The starting design is a nanobody directed at an archaeal Roadblock/LAMTOR2 domain-containing protein. All structures and binding changes described here are computed, and none has been confirmed by measurement.

Target sequence: MTLVEMVRALRDATKAEAAAVINRDGAVVAADLPPSVSQETFSIMCAAILGAGMTASTELRHAAPHRVVLESEDATVLILEVGRRAMLVLVVPPERHSAELDAIVARFVQAAARELD

Starting nanobody: EVQLQASGGGFVQPGGSLRLSCAASGYSIDFVSVGWFRQAPGKEREFVSAILAFTDTDTYYADSVKGRFTISRDNSKNTVYLQMNSLRAEDTATYYCAPVRVRGGRVVPSDYDYWGQGTQVTVSS

The two are predicted to dock like this:
Amino acid sequence: MTLVEMVRALRDATKAEAAAVINRDGAVVAADLPPSVSQETFSIMCAAILGAGMTASTELRHAAPHRVVLESEDATVLILEVGRRAMLVLVVPPERHSAELDAIVARFVQAAARELD
Amino acid sequence: EVQLQASGGGFVQPGGSLRLSCAASGYSIDFVSVGWFRQAPGKEREFVSAILAFTDTDTYYADSVKGRFTISRDNSKNTVYLQMNSLRAEDTATYYCAPVRVRGGRVVPSDYDYWGQGTQVTVSS
Repeated sequence: MTLVEMVRALRDATKAEAAAVINRDGAVVAADLPPSVSQETFSIMCAAILGAGMTASTELRHAAPHRVVLESEDATVLILEVGRRAMLVLVVPPERHSAELDAIVARFVQAAARELD
Repeated sequence: EVQLQASGGGFVQPGGSLRLSCAASGYSIDFVSVGWFRQAPGKEREFVSAILAFTDTDTYYADSVKGRFTISRDNSKNTVYLQMNSLRAEDTATYYCAPVRVRGGRVVPSDYDYWGQGTQVTVSS
């Protein structure tokens, strides 16, 4: 099973608008995005968001966040660590962000981290 | 590449039950959305049921099997099951399991050329 196939399965299971695994430098490892989304721009911006969150937490002398959540009127964007050097980005309608979705995402993150070893 | 093996078919009387198995090799079944399809002689292959990856509860059923068939995943055995109850003559077919995707609210095969060896279910008096 390739990481691309796992990302596609995750998008189906969560009913997400978009799903991707991205390196911290912004390089895309695997993605399933709407055609209207610039993959390069989206991935670079998500990596920058996680990096900014890490820096803000370090300035407060706290541990780096293992996830960042963006909440807007019509979408929730989850950005989560995968292994040491990657992240999952998942975009869902706000009503889809639930304990059940978090459990699905946790199962994916554990599996994806092993594939990136 | 995904390798799924269907088994558990047999002969059964109307009203009887069978449980089909779809076993994965080389990867965890948890990472795969699995669908069951069936094909009777002279008919086109049709969708039966599916269960999505990373969940135990996102399931799909064709109207013709709703309430009689139950799909489930057992990660400890790396297997997806199709429990078939209240079987009817029209359920007679070769049953196949395959990886699937959801597109436009419909369950479709991930690879239209992926069809392993099926398992025969025959329902007859």

Residues are numbered sequentially along each chain, not by an antibody scheme. The nanobody sits against a mostly helical face of the target. Its CDR2 places Phe54 among the target's Ala9, Leu10, Ile104, Arg107 and Phe108. CDR1 lies over the target's Met1 and Met6, while CDR3 reaches the target's Arg8, Asp12 and Asp32. This design is the first lead, and each variant is made from, and compared with, the current lead.

## Variant 1: Asp56Glu/Asp58Val

Both CDR2 aspartates form salt bridges, Asp56 with the target's Arg107 and Asp58 with its Lys15. The variant's affinity is estimated to be higher than that of the starting design, so it becomes the current lead.

Glu56 keeps the bridge to Arg107. Val58 gives up Lys15 and only grazes the target's Ala13, Glu100 and Ile104, while the binder's Leu52 gains contact with the target's Asp12. Removing a negative charge near Glu100 may help, as may glutamate's longer reach, but neither substitution can be credited alone.

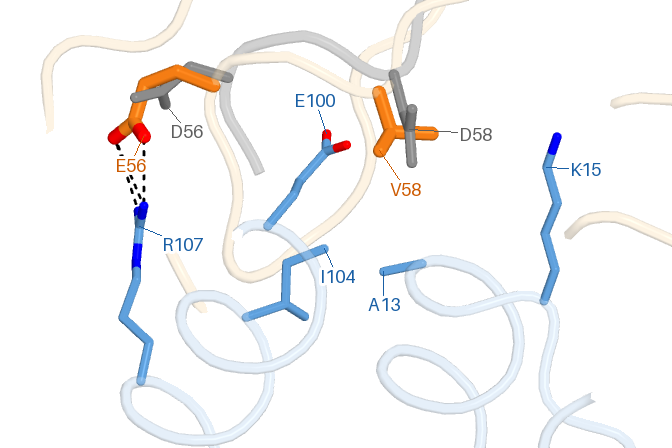
Asp56Glu/Asp58Val, with old side chains in gray, new ones in orange and the target's Ala13, Lys15, Glu100, Ile104 and Arg107 in blue. Only one of the repeated predictions is pictured each time, with dashes for its possible hydrogen bonds; the text goes by what most predictions agree on, which may be fewer bonds.

## Variant 2: Val32Ile

Val32 in CDR1 rests against the target's Met1. Under Val32Ile, the interface is predicted to become neither stronger nor weaker, and valine stays. Isoleucine makes the same contact, so its extra carbon apparently fits without adding anything useful.

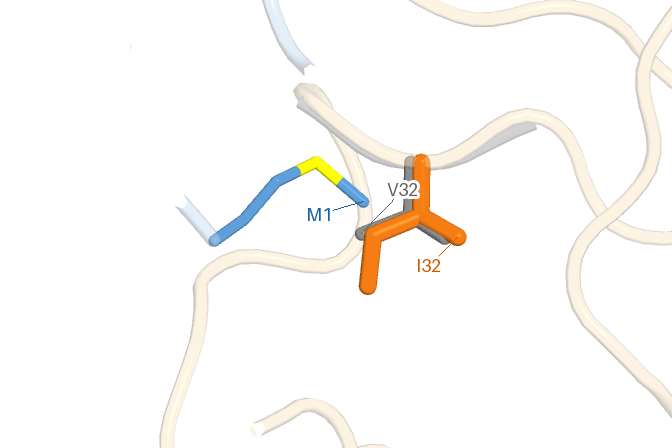
Val32Ile beside the target's Met1.

## Variant 3: Asp113Gly

Asp113 in CDR3 has no lasting contact with the target. In the Asp113Gly variant, predicted recognition is better, and the substitution joins the current lead.

Gly113 makes no steady contact either, but the binder's Tyr112 now meets the target's Glu5, and its Phe31 reaches the target's Met1. The effect seems indirect: glycine may let the loop settle differently, or losing a negative charge may ease the approach to Glu5.

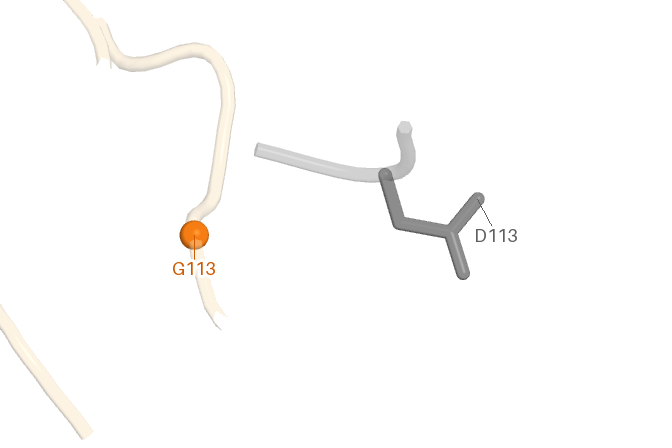
Asp113Gly, with the old binder laid onto the new pose and no target residue close enough to draw.

## Variant 4: Arg101Lys

Arg101 in CDR3 forms salt bridges with the target's Asp12 and Asp32, and lies against its like-charged Arg8. The Arg101Lys variant is expected to bind more weakly than the current lead and is set aside.

Lysine only brushes Asp12. It keeps the positive charge without reproducing arginine's pairings, which may leave a charge near Arg8 with little to compensate for it.

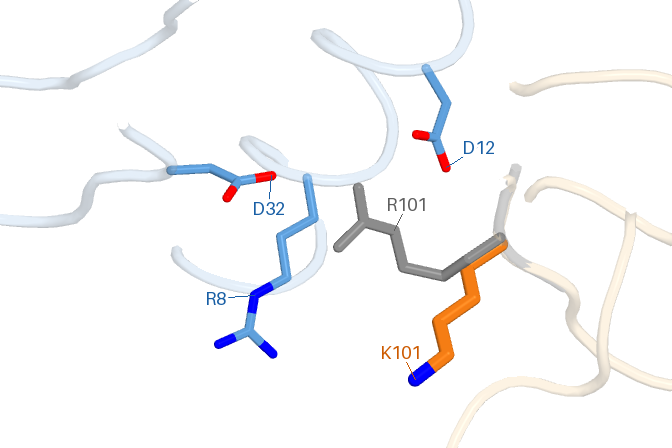
Arg101Lys with the target's Arg8, Asp12 and Asp32.

## Variant 5: Thr55Ser/Val58His

In CDR2, Thr55 packs against the target's Ile104, and Val58 lightly touches its Ala13 and Glu100. Given these substitutions, predicted binding drops sharply, and the lead is unchanged.

The variant has no reliable pose from which to read contacts. Serine lacks threonine's methyl group and histidine adds a bulky polar ring, so either could be responsible.

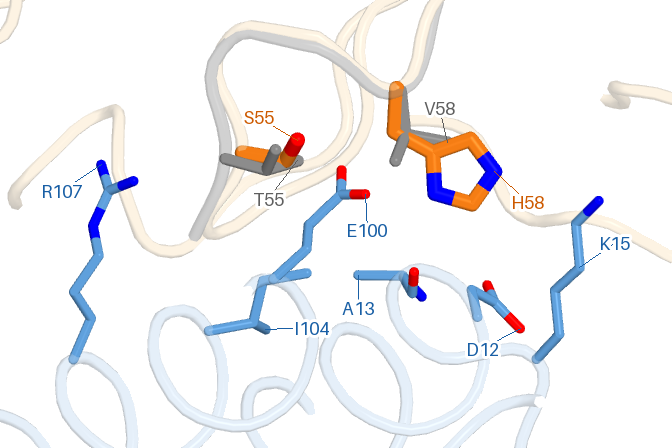
Thr55Ser/Val58His near the target's Ala13, Lys15, Glu100 and Ile104.

## Variant 6: Thr55Leu/Glu56Tyr

Thr55 sits on the target's Ile104, and Glu56 pairs with its Arg107. If you make these substitutions, computed binding goes far down, so neither is kept.

No dependable binding arrangement emerges. Tyrosine cannot form the salt bridge, and leucine may be too large for threonine's place, but their effects cannot be separated.

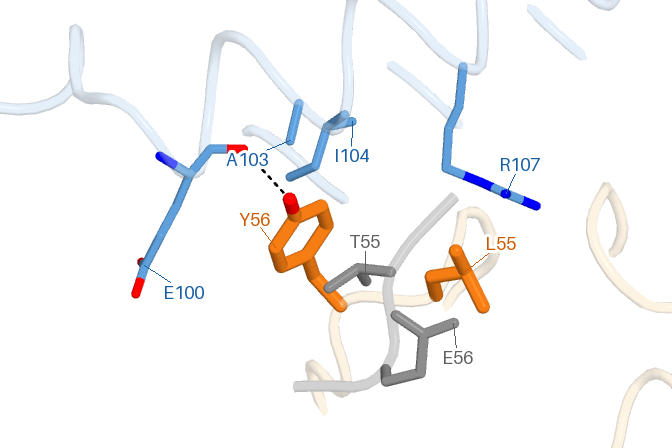
Thr55Leu/Glu56Tyr near the target's Glu100, Ile104 and Arg107.

## Variant 7: Phe54Val

Phe54 nestles among the target's Ala9, Leu10, Ile104, Arg107 and Phe108, and in the current lead also makes a backbone hydrogen bond with Arg107. The Phe54Val variant's affinity is estimated to be far lower, and phenylalanine stays.

The complex can no longer be modelled with confidence. Valine is hydrophobic too, but probably much too short to fill the space between these helices.

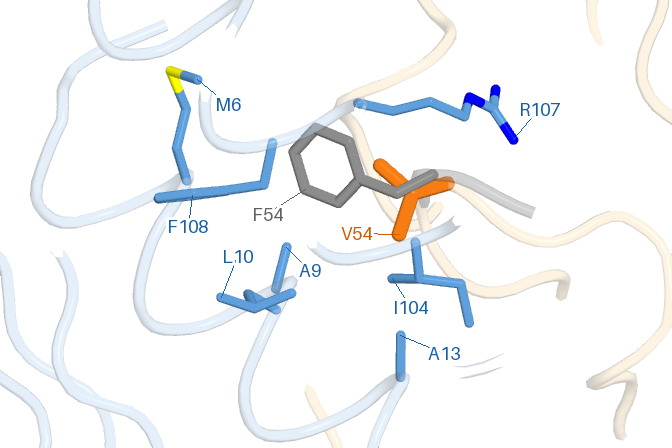
Phe54Val among the target's Ala9, Leu10, Ile104, Arg107 and Phe108.

## Variant 8: Tyr27Glu

Tyr27 in CDR1 touches the target's Met1 and hydrogen-bonds to its backbone. Under Tyr27Glu, the modelled interface is about as strong as before, and the lead is unchanged. Glutamate preserves both interactions, which suggests that the aromatic ring is dispensable here.

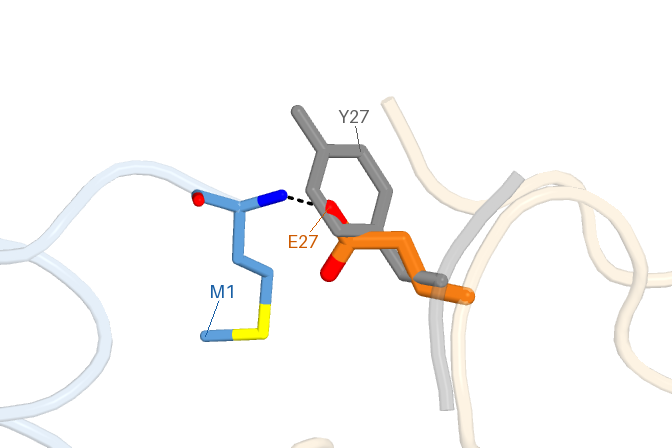
Tyr27Glu beside the target's Met1.

## Variant 9: Val32Asp

The binder's Val32 offers a nonpolar surface to the target's Met1. In the Val32Asp variant, predicted recognition is much poorer, and valine is retained.

Aspartate still touches Met1, so lost contact is not the explanation. Since isoleucine is tolerated, the likely cost is putting a charge in a hydrophobic setting, where it may be cut off from water or disturb CDR1.

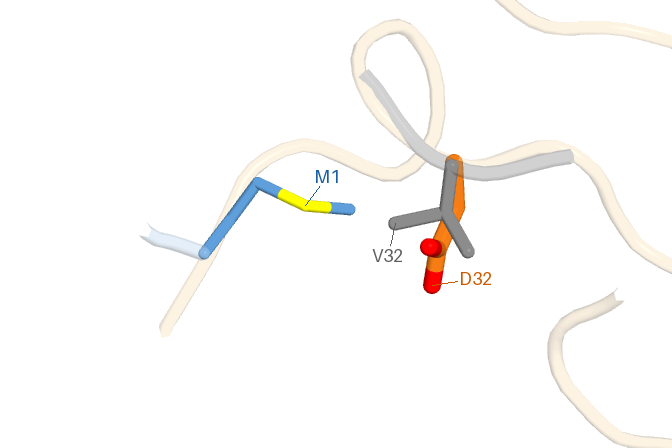
Val32Asp beside the target's Met1.

## Variant 10: Phe54Tyr

This substitution adds a hydroxyl to the ring that sits among the target's Ala9, Leu10, Ile104, Arg107 and Phe108. The variant is expected to show weaker binding than the current lead and is not carried forward.

Tyr54 keeps those contacts and adds a hydrogen bond to the backbone of the target's Met6. However, the binder's Phe31 loses the target's Met1, and its Tyr112 loses Glu5. Making room for the hydroxyl may shift the binder enough to outweigh the new bond.

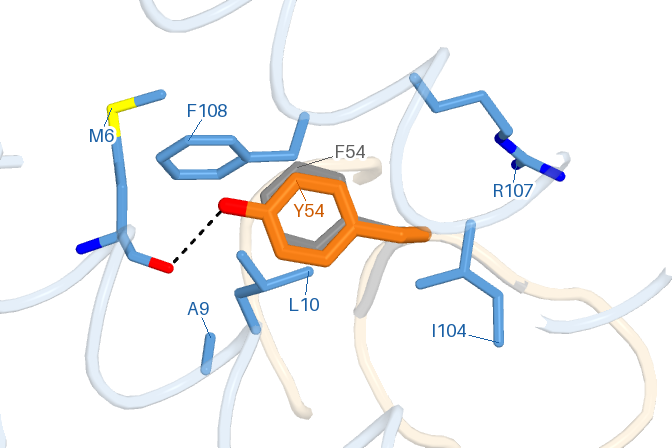
Phe54Tyr among the target's Met6, Ala9, Leu10, Ile104, Arg107 and Phe108.

## Variant 11: Thr55Asp

Here Thr55, which packs against the target's Ile104, changes on its own. Predicted binding drops steeply, and threonine stays.

No trustworthy pose is found. A carboxylate is probably a poor partner for nonpolar Ile104, and it may also be repelled by the target's nearby Glu100.

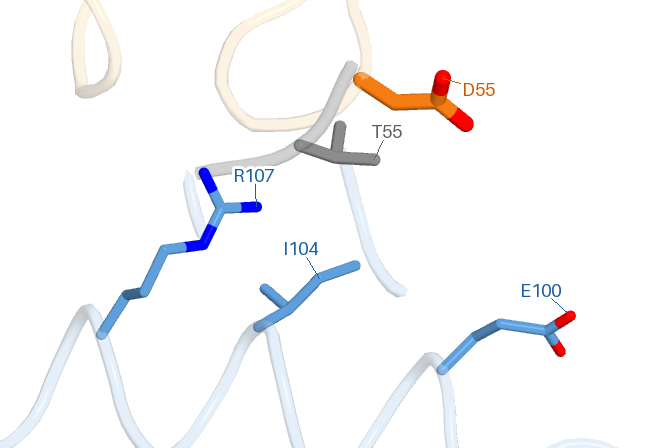
Thr55Asp near the target's Glu100, Ile104 and Arg107.

## Variant 12: Phe31Asp

Phe31 in CDR1 lies across the target's Met1, Met6 and Ala111. If you make Phe31Asp, computed binding goes up, and this variant becomes the current lead.

Asp31 keeps only the contact with Met6. The contacts do not explain the gain, though it shows that more packing does not always mean a better prediction.

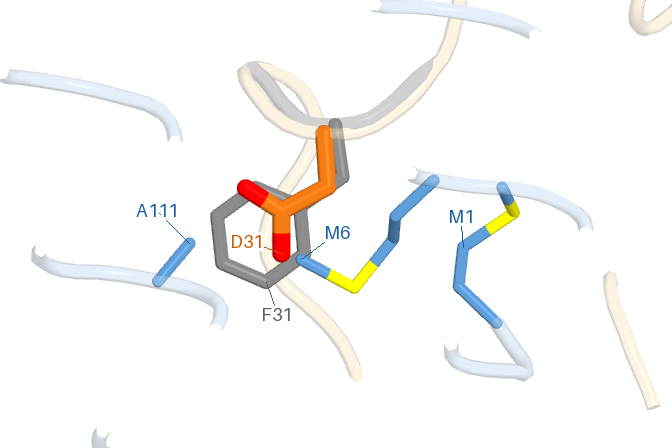
Phe31Asp with the target's Met1, Met6 and Ala111.

## Variant 13: Ala53Thr/Phe54Leu

Ala53 in CDR2 just grazes the target's Ala9 and Ala13, while Phe54 occupies its hydrophobic site, which now includes the target's Met6. The variant's affinity is estimated to be far below that of the current lead, and it is discarded.

Its placement on the target is uncertain. Leucine may fill the site poorly, consistent with the valine result, but threonine could also crowd the helix.

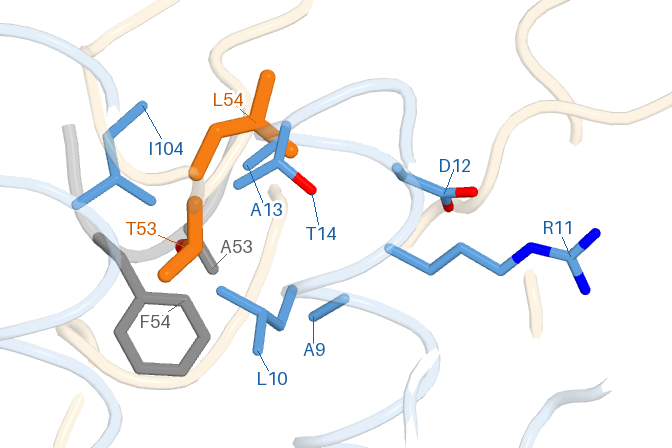
Ala53Thr/Phe54Leu laid onto the earlier design's pose, near the target's Ala9, Leu10, Ala13 and Ile104.

## Variant 14: Arg101Gly

This substitution removes the side chain that bridges to the target's Asp12 and Asp32 and lies against its Arg8. The interface is predicted to be neither stronger nor weaker, so arginine stays.

Gly101 makes only a glancing contact with Asp12. Arginine's salt bridges may do little more than offset repulsion from Arg8 and the cost of shedding water. On that reading, glycine gives up both benefit and cost, whereas lysine, tried in an earlier lead, keeps mainly the cost.

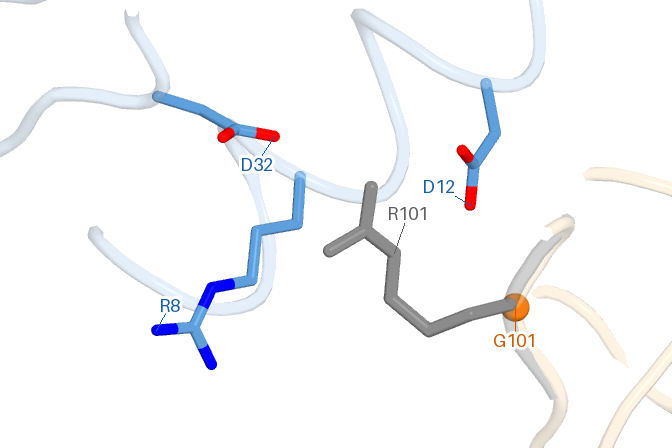
Arg101Gly with the target's Arg8, Asp12 and Asp32.

## Variant 15: Asp30Glu

Asp30 in CDR1 forms a salt bridge with the target's Arg107. In the Asp30Glu variant, predicted recognition is poorer, and aspartate is kept.

Glu30 retains the bridge and also packs against Arg107, but the binder's Phe54 loses its backbone hydrogen bond with that residue. The longer side chain probably nudges Arg107 out of an arrangement that serves both loops.

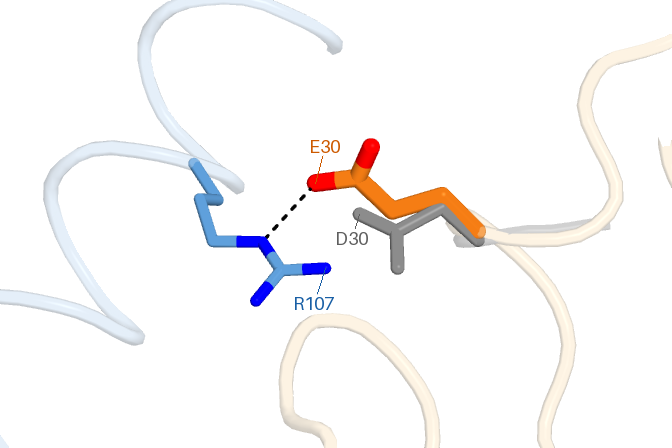
Asp30Glu beside the target's Arg107.

## Variant 16: Thr57Gly/Val102Ile

Thr57 in CDR2 hydrogen-bonds to the target's Glu100. Val102 in CDR3 rests on the target's Asp12 and makes a backbone hydrogen bond with it. This variant is expected to bind much more weakly, and the lead stands.

Ile102 preserves valine's interactions, while Gly57 loses steady contact. The binder's Thr55 gains the target's Ala13, but its Leu52 leaves Asp12 and Ala13, and its Asp30 no longer pairs with Arg107. A loosened CDR2 is a plausible cause, although isoleucine's part cannot be excluded.

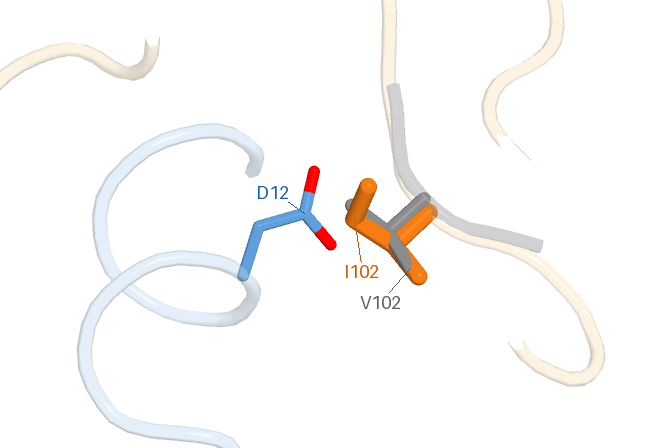
The Val102Ile substitution beside the target's Asp12.

## Variant 17: Thr55Trp/Val102Tyr

Large aromatic residues replace Thr55, on the target's Ile104, and Val102, on its Asp12. Predicted binding drops sharply, and neither is adopted.

The variant finds no convincing pose. Either ring could overcrowd its site, and the result fits the poor showing of the other variants that replace Thr55.

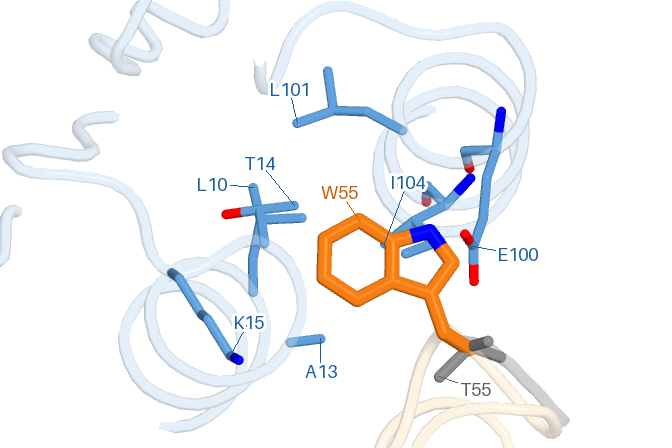
Thr55Trp laid onto the earlier design's pose, near the target's Ala13, Lys15, Glu100 and Ile104.

## The final design and what the target wants

The best design is variant 12, which carries Phe31Asp/Asp56Glu/Asp58Val/Asp113Gly. It is predicted to bind far better than the starting nanobody, with a confidently modelled interface.

Final sequence: EVQLQASGGGFVQPGGSLRLSCAASGYSIDDVSVGWFRQAPGKEREFVSAILAFTETVTYYADSVKGRFTISRDNSKNTVYLQMNSLRAEDTATYYCAPVRVRGGRVVPSDYGYWGQGTQVTVSS

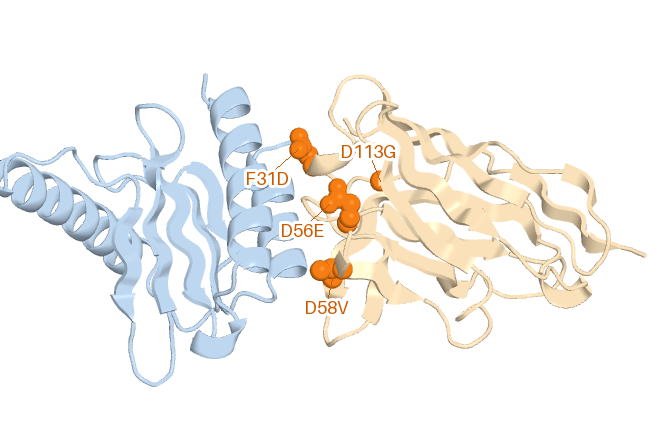
The final complex, with the target in pale blue, the binder in pale orange and side chains that differ from the start as orange spheres.

The predictions favor an interface built around CDR2. Binder position 54 needs phenylalanine in the hydrophobic site between the target's helices, where smaller aliphatic residues and an added hydroxyl fare worse. Threonine is favored at binder position 55, against the target's Ile104, and at 57, bonding to its Glu100, though most evidence for these comes from paired substitutions. The target's Arg107 suits acidic partners, with the short aspartate at binder position 30 and glutamate at 56, the latter adopted together with Val58.

Near the target's Met1, binder position 32 needs a nonpolar side chain such as valine or isoleucine, while 27 accepts tyrosine or glutamate and 31 does better with aspartate than phenylalanine. In CDR3, the predictions favor glycine at 113, and arginine or glycine over lysine at 101. Avoid aspartate at binder positions 32 and 55, be wary of added bulk at 55, and distrust a new contact that costs others nearby.